# Substitutions in a nanobody against peptidyl-prolyl cis-trans isomerase A

The target was peptidyl-prolyl cis-trans isomerase A from Escherichia coli O157:H7.

Target sequence: AKGDPHVLLTTSAGNIELELDKQKAPVSVQNFVDYVNSGFYNNTTFHRVIPGFMIQGGGFTEQMQQKKPNPPIKNEADNGLRNTRGTIAMARTADKDSATSQFFINVADNAFLDHGQRDFGYAVFGKVVKGMDVADKISQVPTHDVGPYQNVPSKPVVILSAKVLP

Starting nanobody, numbered sequentially along the chain: EVQLVESGGGLVQPGGSLRLSCAASGFTLSKYTMSWVRQAPGKGLEWIGRIKTDGSTNYNPSLKSLVTISRDNSKNTLYLQMNSLRAEDTATYYCARSSPGPHSGDWGFDIWGQGTTVTVSS

In silico complex, binder last:
């Protein structure tokens, strides 16, 4: 739609292009775009990947060091967008209003993440428009455990750059 | 309400042993991966180990010889057995539940207990 930004994630596994729903998720979209424009996502990883579920990234270096994010945002999961395959949503802690930099891409329909199913839900703010095959491939890479973290790609999958497209 | 409550901390002499308990309420403990974590005074968090839903365990390699994690599903309780305790094992000990969802931060743990303090001193 008019005003909806496109973001290109250039990853070590290939490119993923996102279209962000500024109308339905204005706070989440602005938050994500601010991280993109500041270079925050550059050289972060998809640090948690689970086949048949989702790929999660945007918070950790390949050494599993957490980067310091901006303050958290309100949860927009009540916006009517559903966690279907190909959508991008904000990860968060148990506090519904705790999302910062981390996001995930659904590689399956994950209705249990939607507003009102188990809890307030996870705010969808866009979708993959190119490179869903790349997201699928990332979800299936070999993984190992790193201390308390499970499902970490054994070879890091790095977001080399993230850019808002013209 | 989902809750984890640790107990069994206290003062113990060097070389001693201690078993900590973590009682879960509001959920079935055996359906989740559960971990023990500790924090020594003035230090960061240190992951001790986990017990998975199938009962298998993984430990921090630096602590593997000193600790055993177990659970009693009939009591909905997680345990941490610690042996040959040293002054450096003085810490607050927490149990934590792994989130099945796309959790950010807290090492992927969505529920934490309040902690129980172990002091190793003569």
């Amino acid at each position: 739609a008019k005003g909806d930004p496109h973001v290109l994630l250039t990853t070590s596994a290939g490119n993923i292009e996102l279209e962000l729903d500024k109308q339905k998720a204005p706070v989440s979209v602005q938050n994500f775009v601010d991280y993109v424009n500041s270079g925050f996502y550059n050289n972060t990883t998809f640090h948690r990947v689970i086949p048949g579920f989702m790929i999660q990234g945007g918070g950790f270096t390949e050494q599993m060091q957490q980067k310091k994010p901006n303050p958290p945002i309100k949860n927009e999961a009540d916006n009517g967008l559903r966690n279907t395959r190909g959508t991008i949503a904000m990860a968060r802690t148990a506090d519904k209003d705790s999302a910062t930099s981390q996001f995930f891409i659904n590689v399956a329909d994950n209705a249990f993440l939607d507003h009102g199913q188990r809890d307030f839900g996870y705010a969808v703010f866009g979708k993959v428009v190119k490179g869903m095959d790349v997201a699928d491939k990332i979800s299936q890479v070999p993984t190992h455990d790193v201390g308390p973290y499970q499902n970490v790609p054994s070879k890091p999958v790095v977001i080399l750059s993230a850019k808002v497209l013209p | 309400e989902v809750q984890l409550v640790e107990s069994g901390g206290g003062l113990v002499q060097p070389g001693g042993s201690l078993r900590l308990s973590c009682a879960a309420s509001g959920f079935t403990l055996s359906k989740y991966t559960m971990s023990w974590v500790r924090q020594a005074p003035g230090k960061g968090l240190e992951w001790i180990g986990r017990i998975k839903t199938d009962g298998s365990t993984n430990y921090n390699p630096s602590l593997k010889s000193l600790v055993t994690i177990s659970r009693d599903n009939s009591k909905n309780t997680l345990y941490l057995q610690m042996n040959s305790l040293r002054a450096e094992d003085t810490a607050t000990y927490y149990c934590a539940r792994s989130s099945p969802g796309p959790h950010s931060g807290d090492w992927g743990f969505d529920i934490w207990g309040q902690g129980t303090t172990v002091t190793v001193s003569s």

All structures and binding effects described here were computed, not measured.

1. W107F replaced a CDR3 tryptophan that lay against the target's Pro148 and Tyr149 and hydrogen-bonded to the tyrosine. The design was predicted to bind better than the starting nanobody and became the working design. Phe107 touched the same residues without the hydrogen bond, which suggested that ring packing mattered more at this target loop.

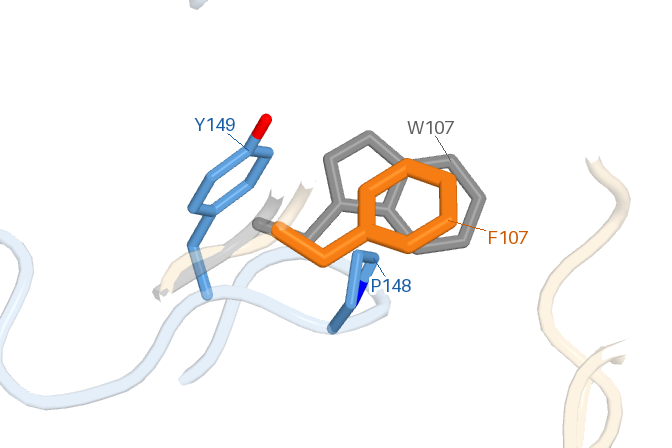
W107F beside target Pro148 and Tyr149, with the old side chain gray, the new one orange and target residues blue. The close-ups each come from a single predicted structure, whose polar contacts are dashed; the text follows the consensus of the predictions, so the two can differ.

2. N58Y/H103S changed Asn58 in CDR2, which grazed target Asp145, and His103 in CDR3, which rested on target Thr93 and hydrogen-bonded through its backbone to Gln56. Predicted binding was far worse, and the pair was dropped. Tyr58 found no steady contact, while Ser103 kept the backbone bond but lost Thr93. The lost packing may have contributed, though this design could not separate the substitutions.

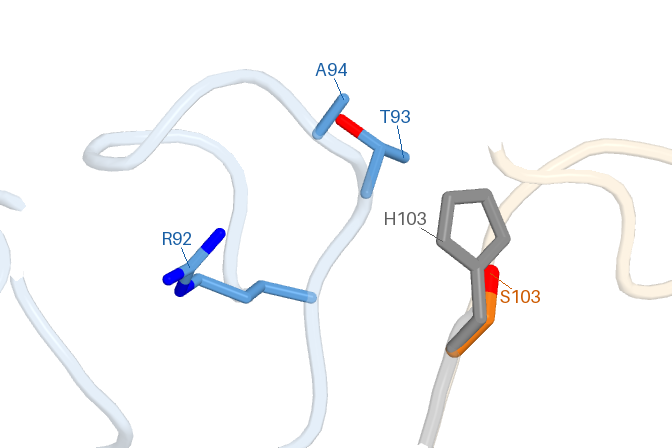
H103S with target Arg92, Thr93 and Ala94.

3. S99Q lengthened a CDR3 serine whose backbone hydrogen-bonded to target Arg48. This design was predicted to bind far worse and was discarded. It could not be placed reliably on the target, so no contacts were available to explain the loss.

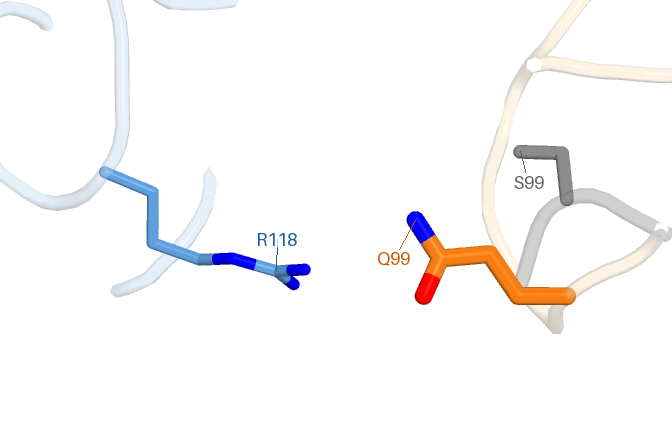
S99Q with target Arg118.

4. N58H/H103W again altered the binder residues beside target Asp145 and against Thr93 and Gln56. Predicted binding stayed about the same, and the working design stood. His58 had no lasting partner, whereas Trp103 preserved the histidine's contacts and reached target Ala94. A larger ring apparently fitted at 103, although opposing effects of the substitutions could not be excluded.

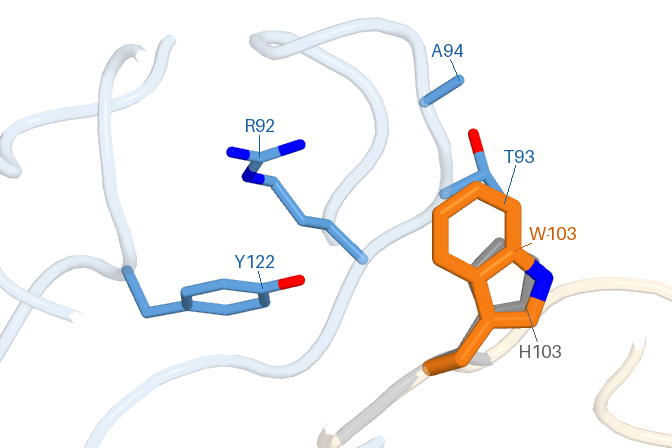
H103W with target Arg92, Thr93, Ala94 and Tyr122.

5. G101I added a side chain to a CDR3 position that had offered only a backbone hydrogen bond to target Arg48. The design was predicted to bind about as well as before and was not kept. Ile101 met target Leu113 and Tyr122, while the binder's Pro102 lost Tyr122 and gained target Phe53 and Met54. The gains and the loss may have balanced.

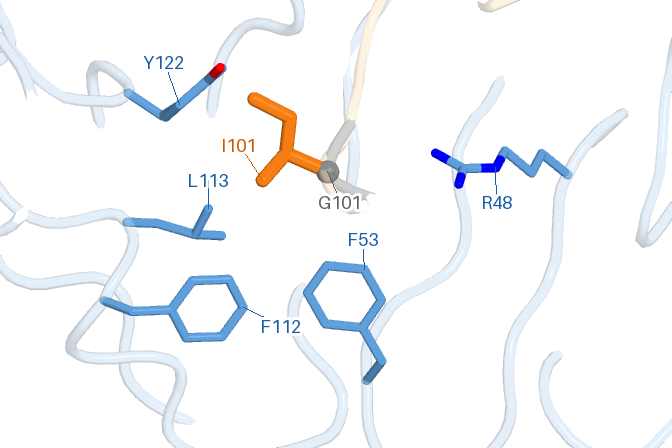
G101I with target Arg48, Phe53, Phe112, Leu113 and Tyr122.

6. H103E put an acid in place of the histidine that contacted target Thr93 and Gln56. It was predicted to bind worse, so histidine stayed. Glu103 retained those contacts and added a hydrogen bond to the backbone of target Ala94. The contacts did not explain the decline, though stripping water from a carboxylate might have cost more than the new bond returned.

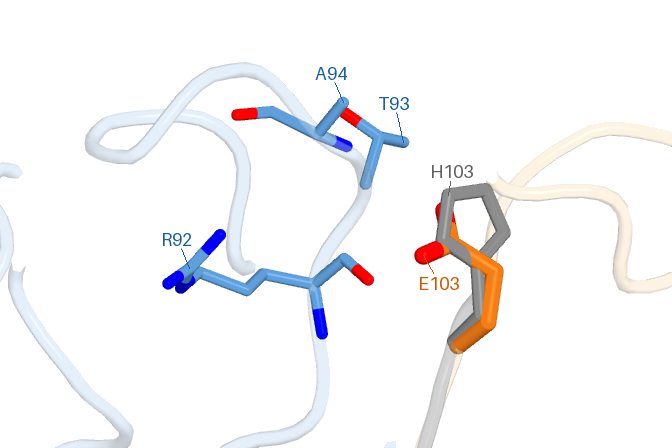
H103E with target Arg92, Thr93 and Ala94.

7. G101L/H103S changed both the glycine bonded to target Arg48 and the histidine next to target Thr93 and Gln56. Predicted to bind better, this became the working design. The backbone bonds survived, Ser103 gave up Thr93, and Leu101 settled against target Phe112, Arg118 and Tyr122. The binder's Pro102 gained target Phe53 without losing Tyr122. Added nonpolar packing was a plausible cause, but the gain belonged to the pair.

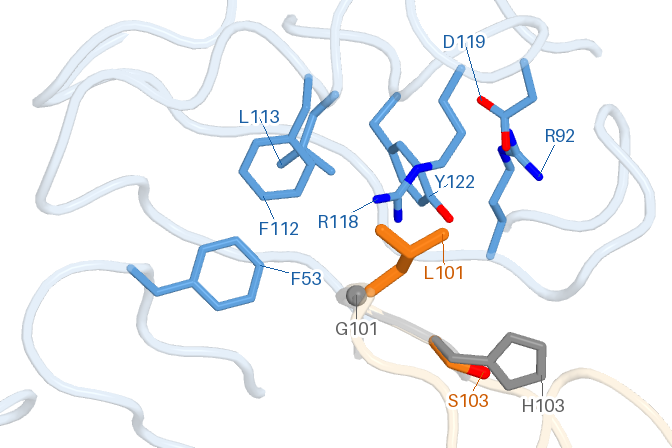
G101L/H103S with target Phe53, Arg92, Phe112, Leu113, Arg118, Asp119 and Tyr122.

8. S103L enlarged the new serine, whose only contact was its backbone bond to target Gln56. The result was predicted to bind far worse, and serine was retained. Leu103 recovered Thr93, but the binder's Leu101, Pro102 and Arg50 parted from target Arg118, Phe53 and Pro148, respectively. The branched side chain may have displaced the loop. Size alone seemed an unlikely cause, since tryptophan had been tolerated in an earlier background.

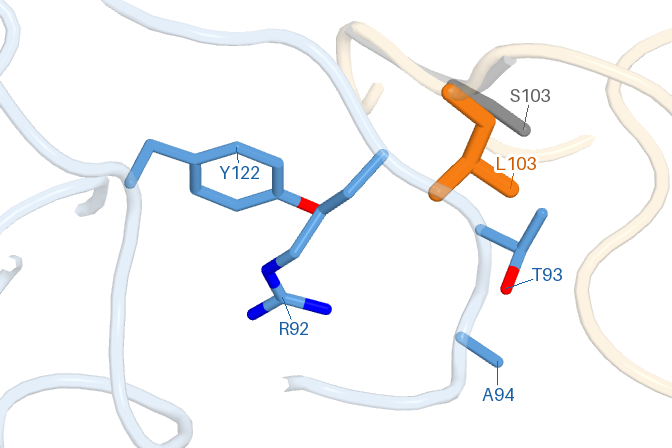
S103L with target Arg92, Thr93, Ala94 and Tyr122.

9. N58Y, now alone, replaced the CDR2 asparagine that brushed target Asp145. Predicted binding was essentially unchanged, and Asn58 remained. Tyr58 only skimmed target Gly147, as befitted a peripheral position. This pointed to H103S as the likelier liability in design 2, where position 101 was still glycine.

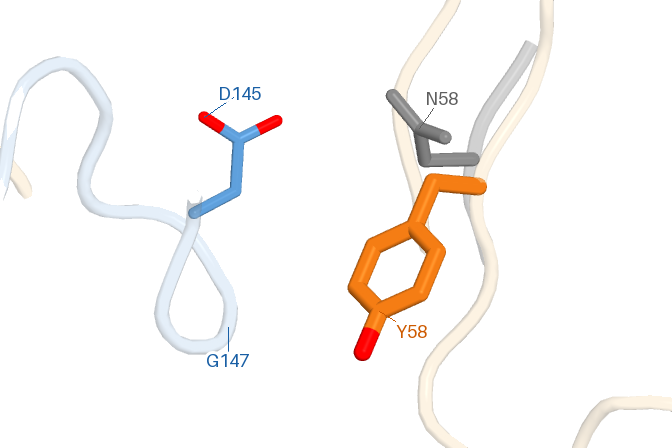
N58Y with target Asp145 and Gly147.

10. P102I/S104D altered the middle of CDR3. Pro102 had nestled among target Phe53, Phe104, Leu113 and Tyr122, and Ser104 against target Ala91, Arg92 and Gln102, each sharing a backbone hydrogen bond with Arg92. The design was predicted to bind far worse and was set aside. Ile102 still found nonpolar partners but lost Leu113 and the Arg92 bond, while Asp104 kept the serine's contacts and bonded to the backbone of target Thr93. The binder's Ser99 also lost its bond to target Arg48. Removing proline's rigidity, burying a charge, or both could have been responsible.

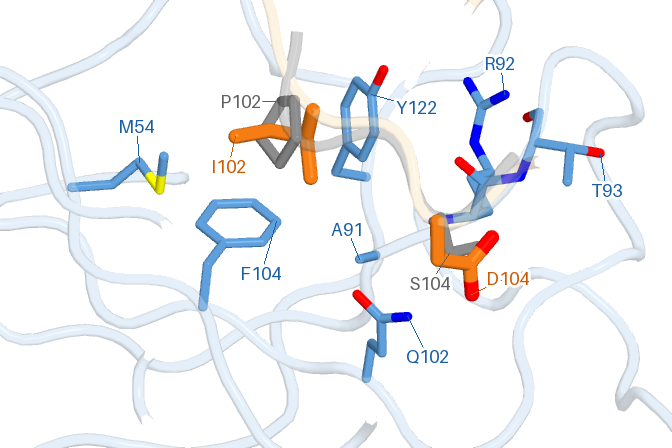
P102I/S104D with target Met54, Ala91, Arg92, Thr93, Gln102, Phe104 and Tyr122.

11. L101V shortened the leucine that lay against target Phe112, Arg118 and Tyr122. The design was predicted to bind about equally well, and leucine stayed. Val101 held the Arg48 backbone bond and traded Arg118 for target Leu113. As with isoleucine, the binder's Pro102 lost Tyr122 and gained target Met54. The patch seemed to accept different aliphatic shapes, with no strict need for the Arg118 contact.

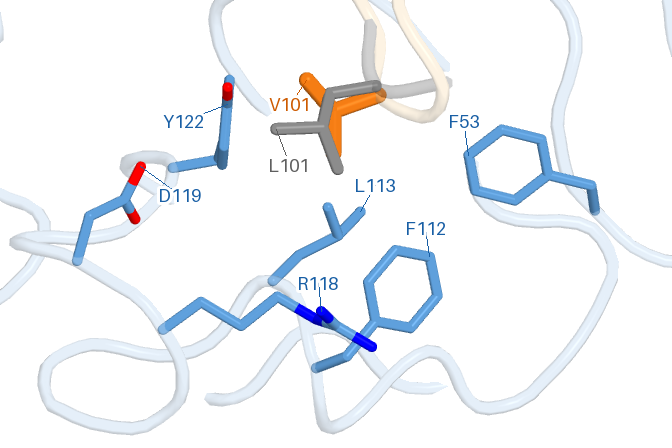
L101V with target Phe53, Phe112, Leu113, Arg118, Asp119 and Tyr122.

12. K31S/F107G replaced a CDR1 lysine that had no stable target contact and removed the CDR3 ring resting on target Pro148 and Tyr149. Binding was predicted to be far worse, and neither substitution was kept. Ser31 remained unengaged, and Gly107 offered a backbone hydrogen bond to Tyr149 in place of the packing. The salt bridge from binder Lys52 to target Asp145 also disappeared. Loss of the ring was the likelier cause, though it was not tested alone.

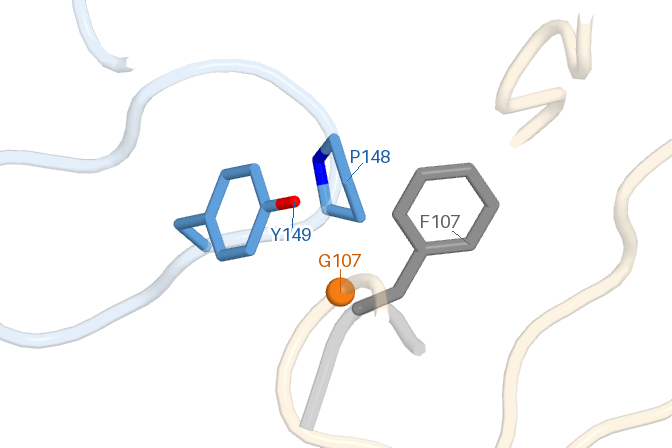
F107G with target Pro148 and Tyr149.

13. L101F put an aromatic ring where leucine had touched target Phe112, Arg118 and Tyr122. This design was predicted to bind better and took over as the working design. Phe101 kept the same partners and the Arg48 bond, and the binder's Pro102 added target Met54 while holding Tyr122. A flat ring probably matched this largely aromatic patch more closely.

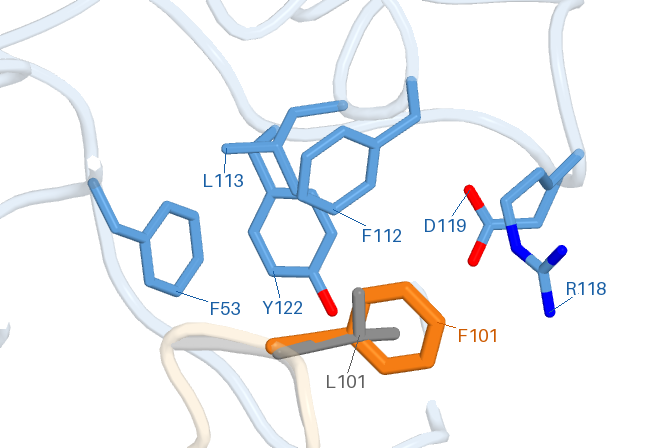
L101F with target Phe53, Phe112, Leu113, Arg118, Asp119 and Tyr122.

14. F101G returned position 101 to glycine from the phenylalanine that contacted target Phe112, Arg118 and Tyr122. The reversion was predicted to bind far worse and was rejected. Gly101 made only the Arg48 bond, and the binder's Pro102 lost target Phe53, Met54 and its bond to Arg92. With serine at 103, the side chain at 101 appeared both to supply packing and to help seat the neighboring proline.

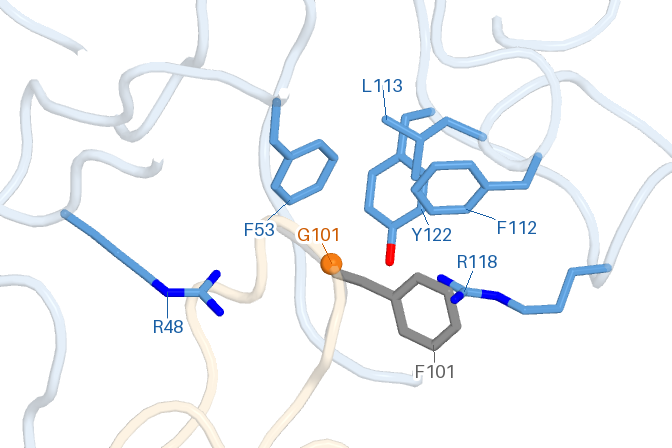
F101G with target Arg48, Phe53, Phe112, Leu113, Arg118 and Tyr122.

Design 13 was the best overall. It carried G101F/H103S/W107F, had a confidently modelled interface, and was predicted to bind far better than the starting nanobody.

Final sequence: EVQLVESGGGLVQPGGSLRLSCAASGFTLSKYTMSWVRQAPGKGLEWIGRIKTDGSTNYNPSLKSLVTISRDNSKNTLYLQMNSLRAEDTATYYCARSSPFPSSGDFGFDIWGQGTTVTVSS

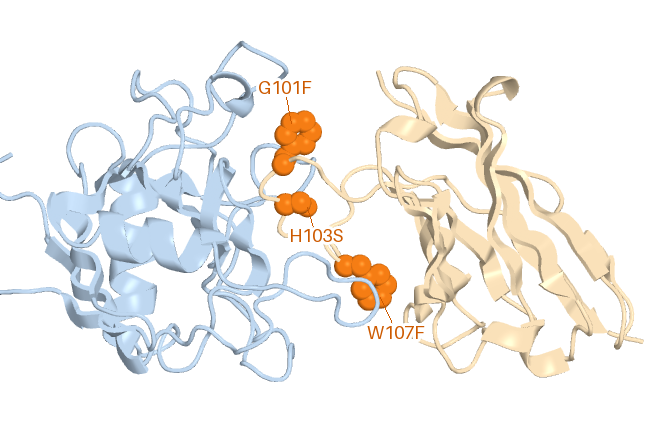
The final complex, with the target pale blue, the binder pale orange and the side chains that differ from the start as orange spheres.

The predictions favored an interface carried mainly by CDR3, with phenylalanine at 101 against target Phe112, Arg118 and Tyr122, and phenylalanine at 107 against target Pro148 and Tyr149. Between them, they favored keeping Pro102 in the target's hydrophobic pocket and the small, neutral Ser104 beside target Arg92, although these were only changed together. Serine was preferred to glutamine at 99, and serine at 103 served well when 101 carried a hydrophobic side chain. Outside CDR3, position 58 seemed tolerant. The binder's Arg50 and Lys52 formed salt bridges with target Asp145, and its framework Trp47 covered target Gly147 and Pro148, but none of these was varied.

The predictions disfavored glycine at 101 alongside Ser103, leucine or glutamate at 103, the P102I/S104D pair and, probably, removal of the ring at 107. New hydrogen bonds did not rescue designs that added an acid or gave up that ring. On the whole, the modelled target preferred aromatic packing from a loop whose backbone bonds to Arg48, Gln56 and Arg92 stayed intact.